# Fitting a minibinder to a helical face of ASCC3

The surface this binder covers is helical, with aliphatic and aromatic side chains interspersed with polar and charged ones. It belongs to Activating signal cointegrator 1 complex subunit 3 (ASCC3), and the sequence used may be a single domain.

Target sequence: MALPRLTGALRSFSNVTKQDNYNEEVTDLQLKRSKLHEQIVGLDLTWMKIVKFLNEKLEKSEMQSVNEDLKDILQAAKQIGIVLLFFLNH

The starting design, a 73-residue minibinder with three helices: MSKSPLEIAWEIEKGGIQEMAKKAKSPKLKEIFENSIKKKEEYLKNNPNLSDEEKIKALVDMDEDLLKALQSL

Predicted complex (target, then binder):
């Protein structure tokens, strides 16, 4: 069991993608594209974790000065996630 | 037509982190964001011949480090 976390990640991935079973005729070109997209998706997913954390911290903060600082930072963090996603799809 | 998709993704991320550092009023937050950029640029500069897969994994790992720094304050 050299890589048990990799096995768990593969199981989770397959459970989410029911509609992808319809594309059994997918070509080798799609495989090459999905490798590059998968790598950049990983980067975007990590940024979504950062956005989620900043949003949660903003919701829990009682101090107005902290809220204003986090608001501006959160907006910039959302832009990273949005633009990466846009780049992936265009 | 001179930039790879990896280079474009990094430019997007770098620009956004620079904007976060600029908007941050806390010196601690500015330092966290600026150190994240510096760490990534030094890594990429010192490892120019790595594969795209290796570079993206390193960027992901360093973004996980950024998240941990933000969580610790």
């Amino acid at each position: 069991m050299a890589l048990p976390r990799l096995t768990g990640a593969l199981r989770s991935f397959s459970n989410v993608t029911k509609q992808d079973n319809y594309n059994e005729e997918v070509t080798d070109l799609q495989l090459k594209r999905s490798k590059l997209h998968e790598q950049i998706v990983g980067l975007d997913l990590t940024w979504m974790k950062i956005v989620k954390f900043l949003n949660e911290k903003l919701e829990k903060s009682e101090m107005q000065s902290v809220n204003e600082d986090l608001k501006d930072i959160l907006q910039a963090a959302k832009q990273i996630g949005i633009v990466l996603l846009f780049f992936l799809n265009h | 037509m001179s930039k790879s998709p990896l280079e474009i993704a990094w430019e997007i991320e770098k620009g956004g982190i620079q904007e976060m550092a600029k908007k941050a009023k806390s010196p601690k937050l500015k330092e966290i964001f600026e150190n994240s950029i510096k760490k990534k640029e030094e890594y990429l500069k010192n490892n120019p011949n790595l594969s795209d897969e290796e570079k993206i994994k390193a960027l992901v790992d360093m973004d996980e480090d950024l998240l941990k720094a933000l969580q610790s304050l």

All structures and shifts in binding described here come from computation, not experiment. Each round makes one change to the template, the best design so far, and is judged against it. Position numbers in the questions refer to the binder.

## Round 1

Q: What happens with E to W at position 13, in helix 1?

A: Predicted binding is far weaker. Binder E13 packs against target W47 and hydrogen-bonds to it, whereas the variant has no reliable pose. The bulky indole probably does not fit here.

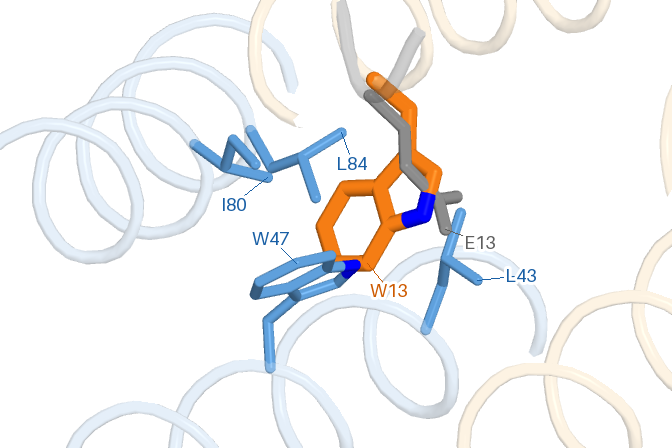
E to W at position 13, overlaid on the template's pose near target L43 and W47, with the old side chain gray, the new one orange and target residues blue. The close-ups each come from a single predicted structure, whose polar contacts are dashed; the text counts only contacts that most of the models share.

## Round 2

Q: How does E to S at position 64, in helix 3, fare?

A: It underperforms in silico. Binder E64 packs on target T46 and forms a salt bridge with target K49, but short, neutral serine only grazes T46. Binder E13 and D63 also lose their hydrogen bonds to target W47, so the cost may extend beyond the salt bridge.

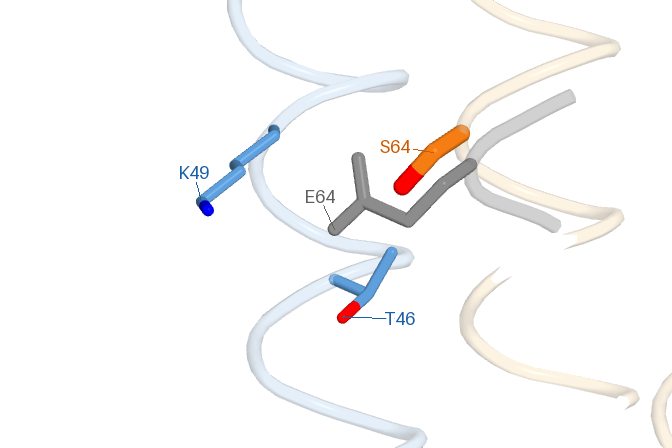
E to S at position 64, with target T46 and K49.

## Round 3

Q: What is the effect of I to L at position 12, in helix 1?

A: The change is expected to reduce affinity. Binder I12 rests on target V83 and L84, and with leucine no dependable pose emerges. Since the two are isomers, shape seems to matter here beyond hydrophobicity.

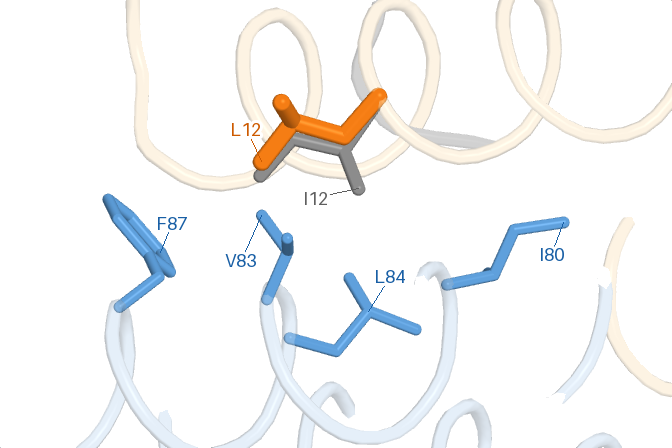
I to L at position 12, with target I80, V83, L84 and F87.

## Round 4

Q: What does F to W at position 33, in helix 2, do?

A: It is predicted to destabilize the complex severely. Binder F33 packs against target I73, while the variant's placement is uncertain. The larger ring may crowd that contact or the binder's own core.

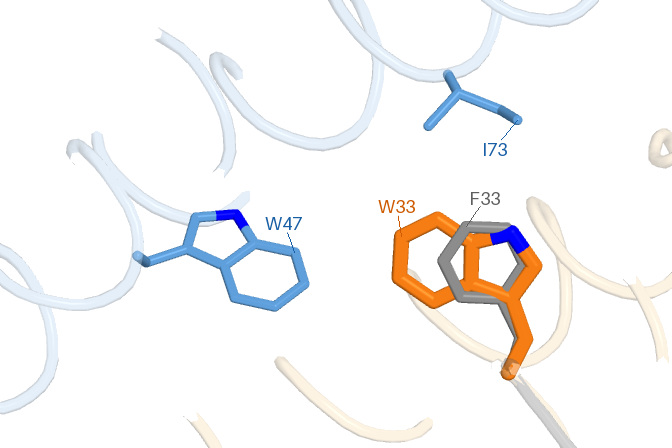
F to W at position 33, with target W47 and I73.

## Round 5

Q: How does the complex respond to L to V at position 67, in helix 3?

A: The change is predicted to diminish binding sharply. Binder L67 spans target K49, I50 and F53, and the valine variant finds no convincing pose. Valine is shorter and less suited to helices, and either property could contribute.

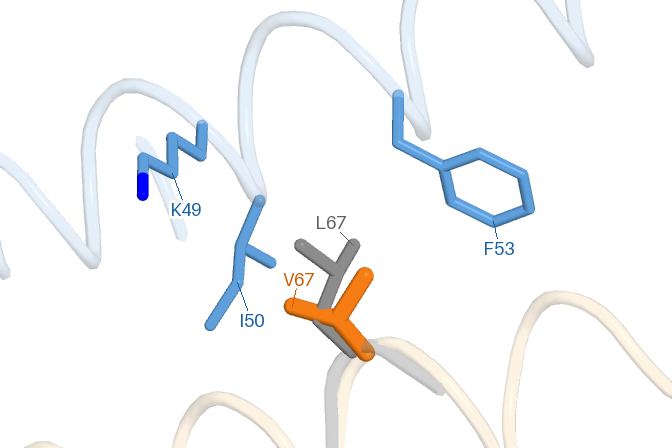
L to V at position 67, with target K49, I50 and F53.

## Round 6

Q: What happens with E to T at position 13, in helix 1?

A: Predicted binding is far stronger, and this variant becomes the template. Threonine gives up glutamate's contacts with target W47 and packs on target L43. Binder V60 now meets target G42, and binder E64 gains a hydrogen bond to target T46, though a few packing contacts elsewhere lapse. A small, uncharged residue plausibly sits better among these hydrophobic neighbors than a carboxylate does.

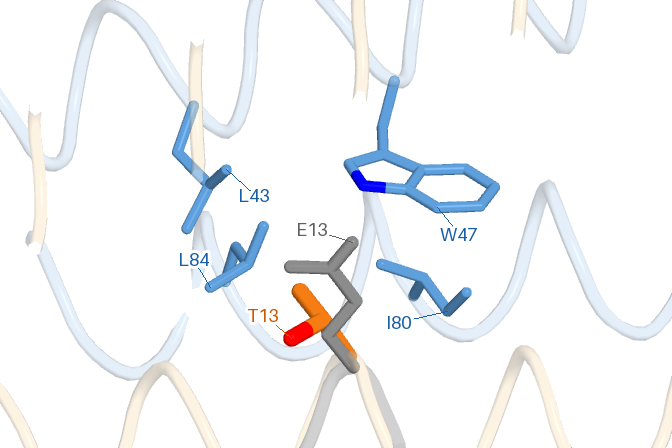
E to T at position 13, with target L43, W47, I80 and L84.

## Round 7

Q: What follows from T to M at position 13?

A: The variant underperforms in silico. Methionine keeps threonine's contact with target L43 and adds target W47, but the hydrogen bonds from binder D63 to W47 and binder E64 to target T46 disappear. Its length may nudge helix 3 out of place, consistent with a preference for compact residues here.

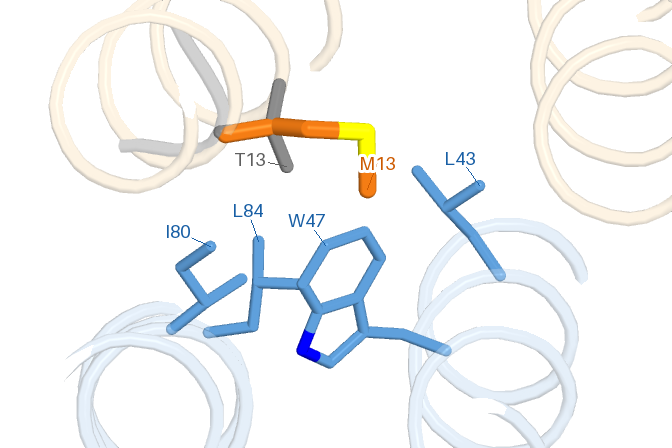
T to M at position 13, with target L43, W47, I80 and L84.

## Round 8

Q: How does L to N at position 70, in helix 3, compare?

A: It is expected to reduce affinity greatly. Binder L70 lies against target F53, and the asparagine variant cannot be placed with confidence. A polar amide is probably a poor cover for that aromatic ring.

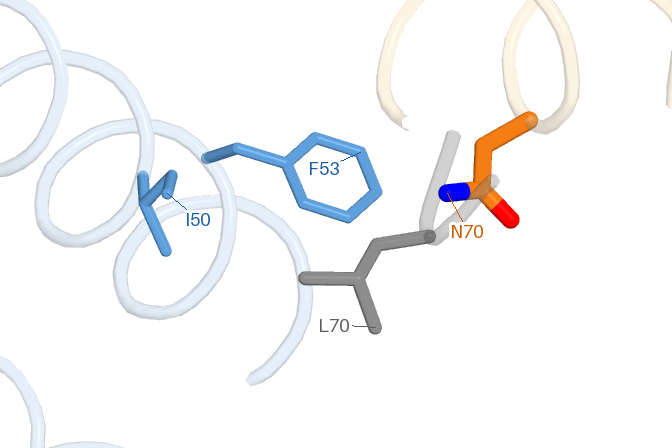
L to N at position 70, overlaid on the template's pose, with target I50 and F53.

## Round 9

Q: What does D to M at position 63, in helix 3, do?

A: The change is predicted to destabilize the complex markedly. Binder D63 both packs on target W47 and hydrogen-bonds to it, while methionine yields no trustworthy pose. Its sulfur is likely a poor substitute for a carboxylate in accepting the indole NH.

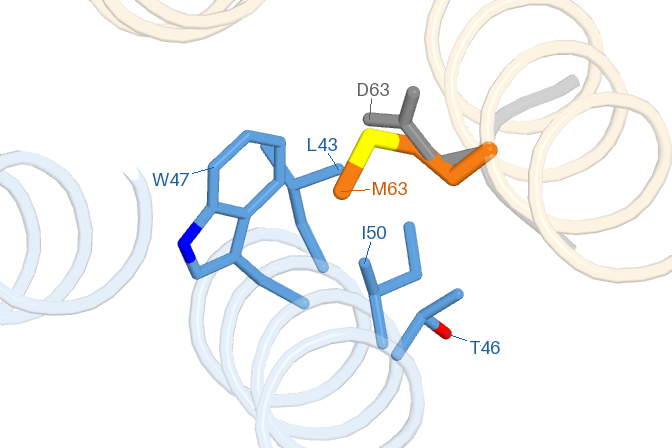
D to M at position 63, with target L43, T46, W47 and I50.

## Round 10

Q: What about D to K at position 63?

A: Predicted binding is much weaker, and the pose is again unresolved. Lysine cannot accept the hydrogen bond from target W47, and its positive charge near target K49 may add to the penalty.

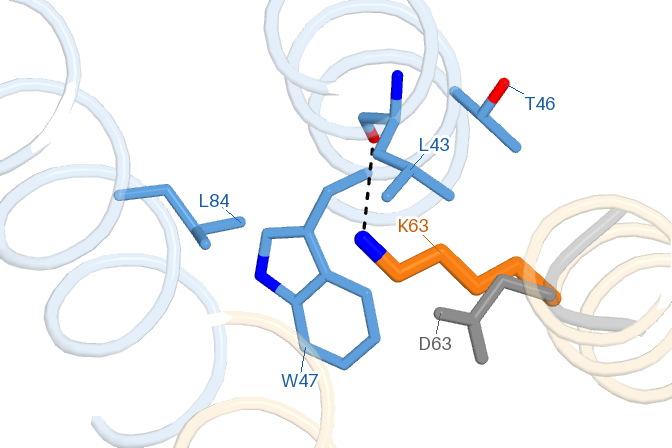
D to K at position 63, with target L43, T46, W47 and L84.

## Round 11

Q: What is the effect of I to S at position 56, in helix 3?

A: The variant underperforms in silico by a wide margin. Binder I56 packs on target L36, Q39 and I40, whereas serine keeps only Q39, adding a hydrogen bond to its backbone. That bond apparently cannot repay the lost hydrophobic packing, and the bond from binder D63 to target W47 also goes.

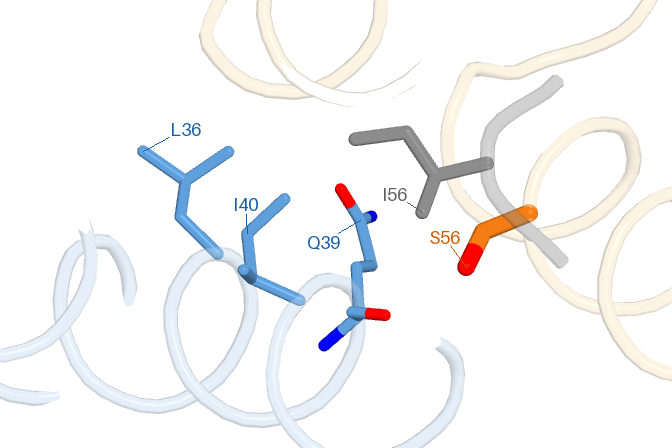
I to S at position 56, with target L36, Q39 and I40.

## Round 12

Q: How does I to Y at position 56 fare?

A: It is predicted to diminish binding substantially. Tyrosine keeps isoleucine's partners and reaches target L43 too. However, binder I12, K25 and V60 lose their packing on target I80, D69 and G42, respectively, suggesting that the ring shifts the whole binder.

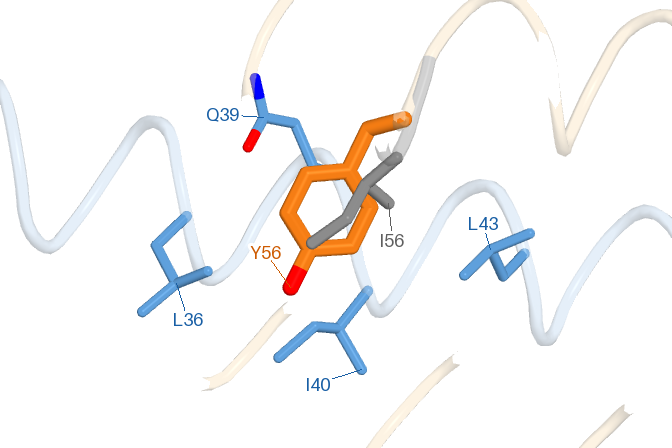
I to Y at position 56, with target L36, Q39, I40 and L43.

## Round 13

Q: What happens with A to R at position 24, in the loop after helix 1?

A: Affinity is expected to fall steeply. Binder A24 only brushes target D69 and I73, and arginine leaves the pose undefined. Although it could in principle pair with D69, there may be too little room.

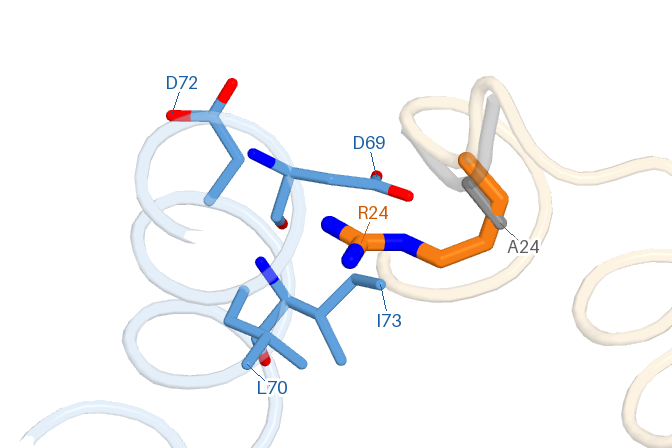
A to R at position 24, overlaid on the template's pose, with target D69, L70, D72 and I73.

## Round 14

Q: What follows from A to L at position 24?

A: The change is predicted to destabilize the complex considerably. Leucine packs on target D69 and I73, and binder K25 gains a salt bridge to target E68. Yet binder I12 leaves target I80 and L84, and binder T13 trades target L43 for I80. Bulk in this loop seems to displace helix 1.

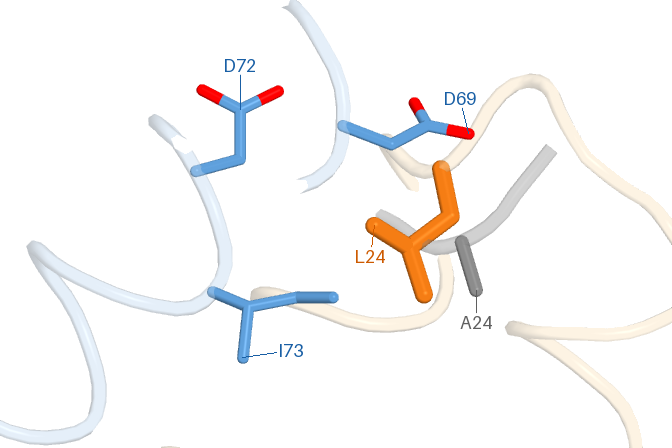
A to L at position 24, with target D69, D72 and I73.

## Round 15

Q: How does E to D at position 64 compare?

A: Predicted binding is essentially unchanged, and the template keeps E64. Aspartate retains the hydrogen bond to target T46 but loses the packing there and the salt bridge to target K49. That bridge thus looks dispensable here. Unlike serine, tried on the starting design, aspartate preserves the negative charge, which may be what counts.

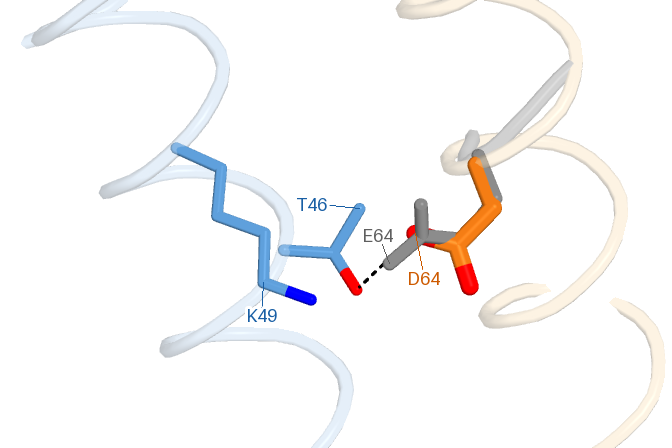
E to D at position 64, with target T46 and K49.

## Round 16

Q: What does L to W at position 67 do?

A: The variant heavily underperforms in silico. Tryptophan keeps leucine's contacts with target K49 and I50 but, despite its size, loses target F53. Together with the valine result, this suggests a site closely matched to leucine.

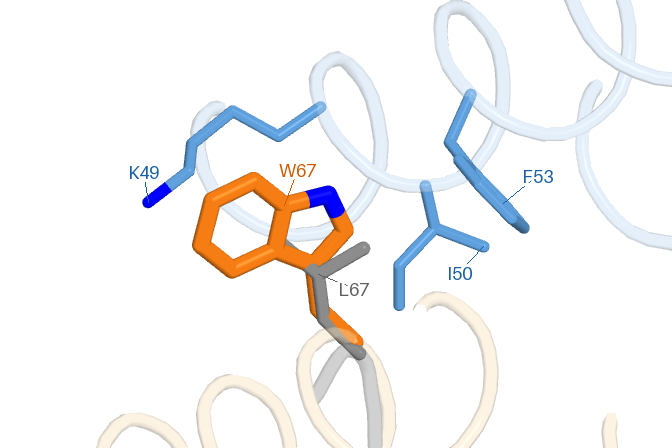
L to W at position 67, with target K49, I50 and F53.

## Round 17

Q: What is the effect of L to V at position 29, in helix 2?

A: Predicted binding is far weaker. Binder L29 only skims target D69 and I73, and valine makes no consistent target contact. So small a loss does not explain the drop; leucine may support the binder's own fold.

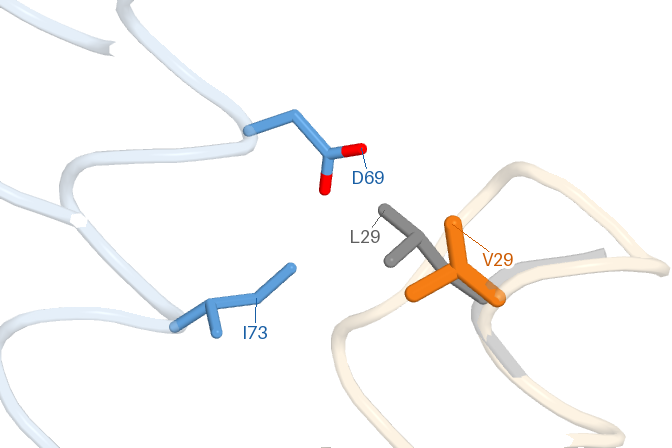
L to V at position 29, with target D69 and I73.

## Round 18

Q: How does the complex respond to I to V at position 56?

A: The change is expected to enhance affinity, and the template now carries both T13 and V56. Valine keeps isoleucine's packing on target L36, Q39 and I40, while binder D52 gains contact with L36. Removing one carbon may let helix 3 settle closer, without serine's loss of hydrophobic cover or tyrosine's bulk.

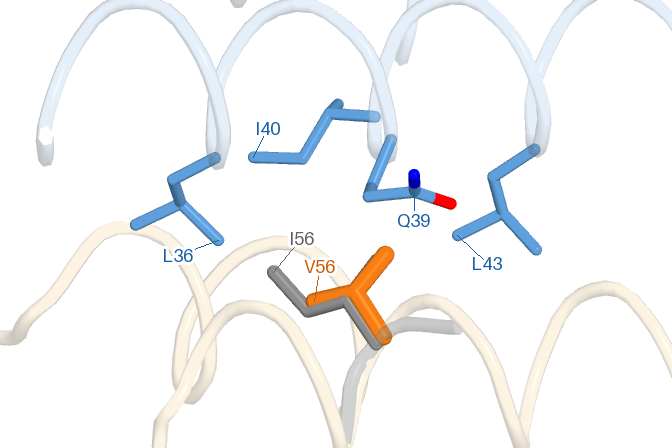
I to V at position 56, with target L36, Q39, I40 and L43.

## Round 19

Q: What happens with D to L at position 63?

A: It is predicted to diminish binding greatly. Leucine packs more broadly than aspartate, on target L43, T46, W47 and I50, but cannot hydrogen-bond to W47. Binder P5 and D52 also lose target L36. As with methionine and lysine, the missing acceptor is a likely cause.

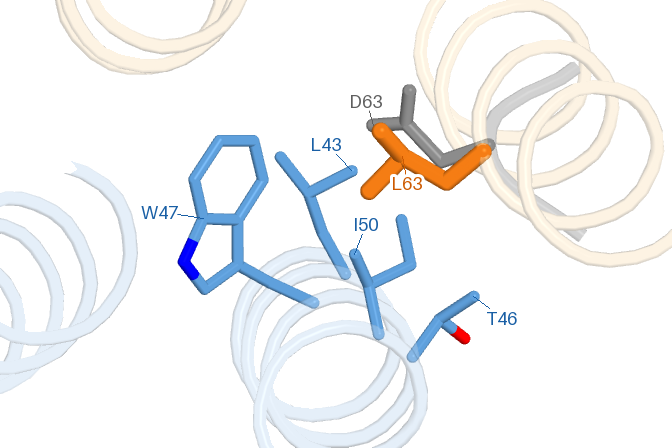
D to L at position 63, with target L43, T46, W47 and I50.

## What this target wants from a binder

The best design carries E to T at position 13 and I to V at position 56. It far outperforms the starting design in silico, with a confidently predicted interface.

Final sequence: MSKSPLEIAWEITKGGIQEMAKKAKSPKLKEIFENSIKKKEEYLKNNPNLSDEEKVKALVDMDEDLLKALQSL

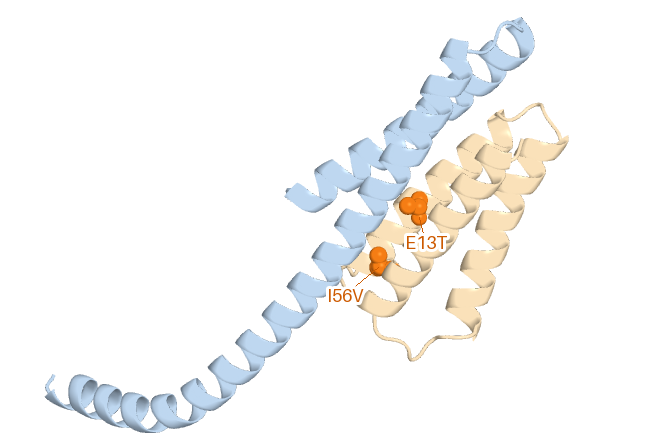
The final complex, with the target pale blue, the binder pale orange and side chains that differ from the start as orange spheres.

The predictions favor closely fitted hydrophobic side chains: binder I12 on target I80, V83 and L84, binder F33 on target I73, and binder L67 and L70 on target F53. Binder I17 and M20, never varied, help cover target W47. Compact, branched residues do best at binder position 13, with threonine against target L43, and position 56, with valine against target L36, Q39 and I40.

Among polar contacts, the predictions favor binder D63 accepting a hydrogen bond from target W47, and either acidic residue at binder position 64 beside target T46. They also favor keeping binder A24 and L29, although both make little target contact.

They argue against bulk at binder positions 13, 24, 33, 56 and 67, polar replacements at 56 and 70, and hydrophobic or positive residues at 63. Extra contacts at one position repeatedly accompany weaker predicted binding when contacts elsewhere are lost, so a change is best judged across the whole interface.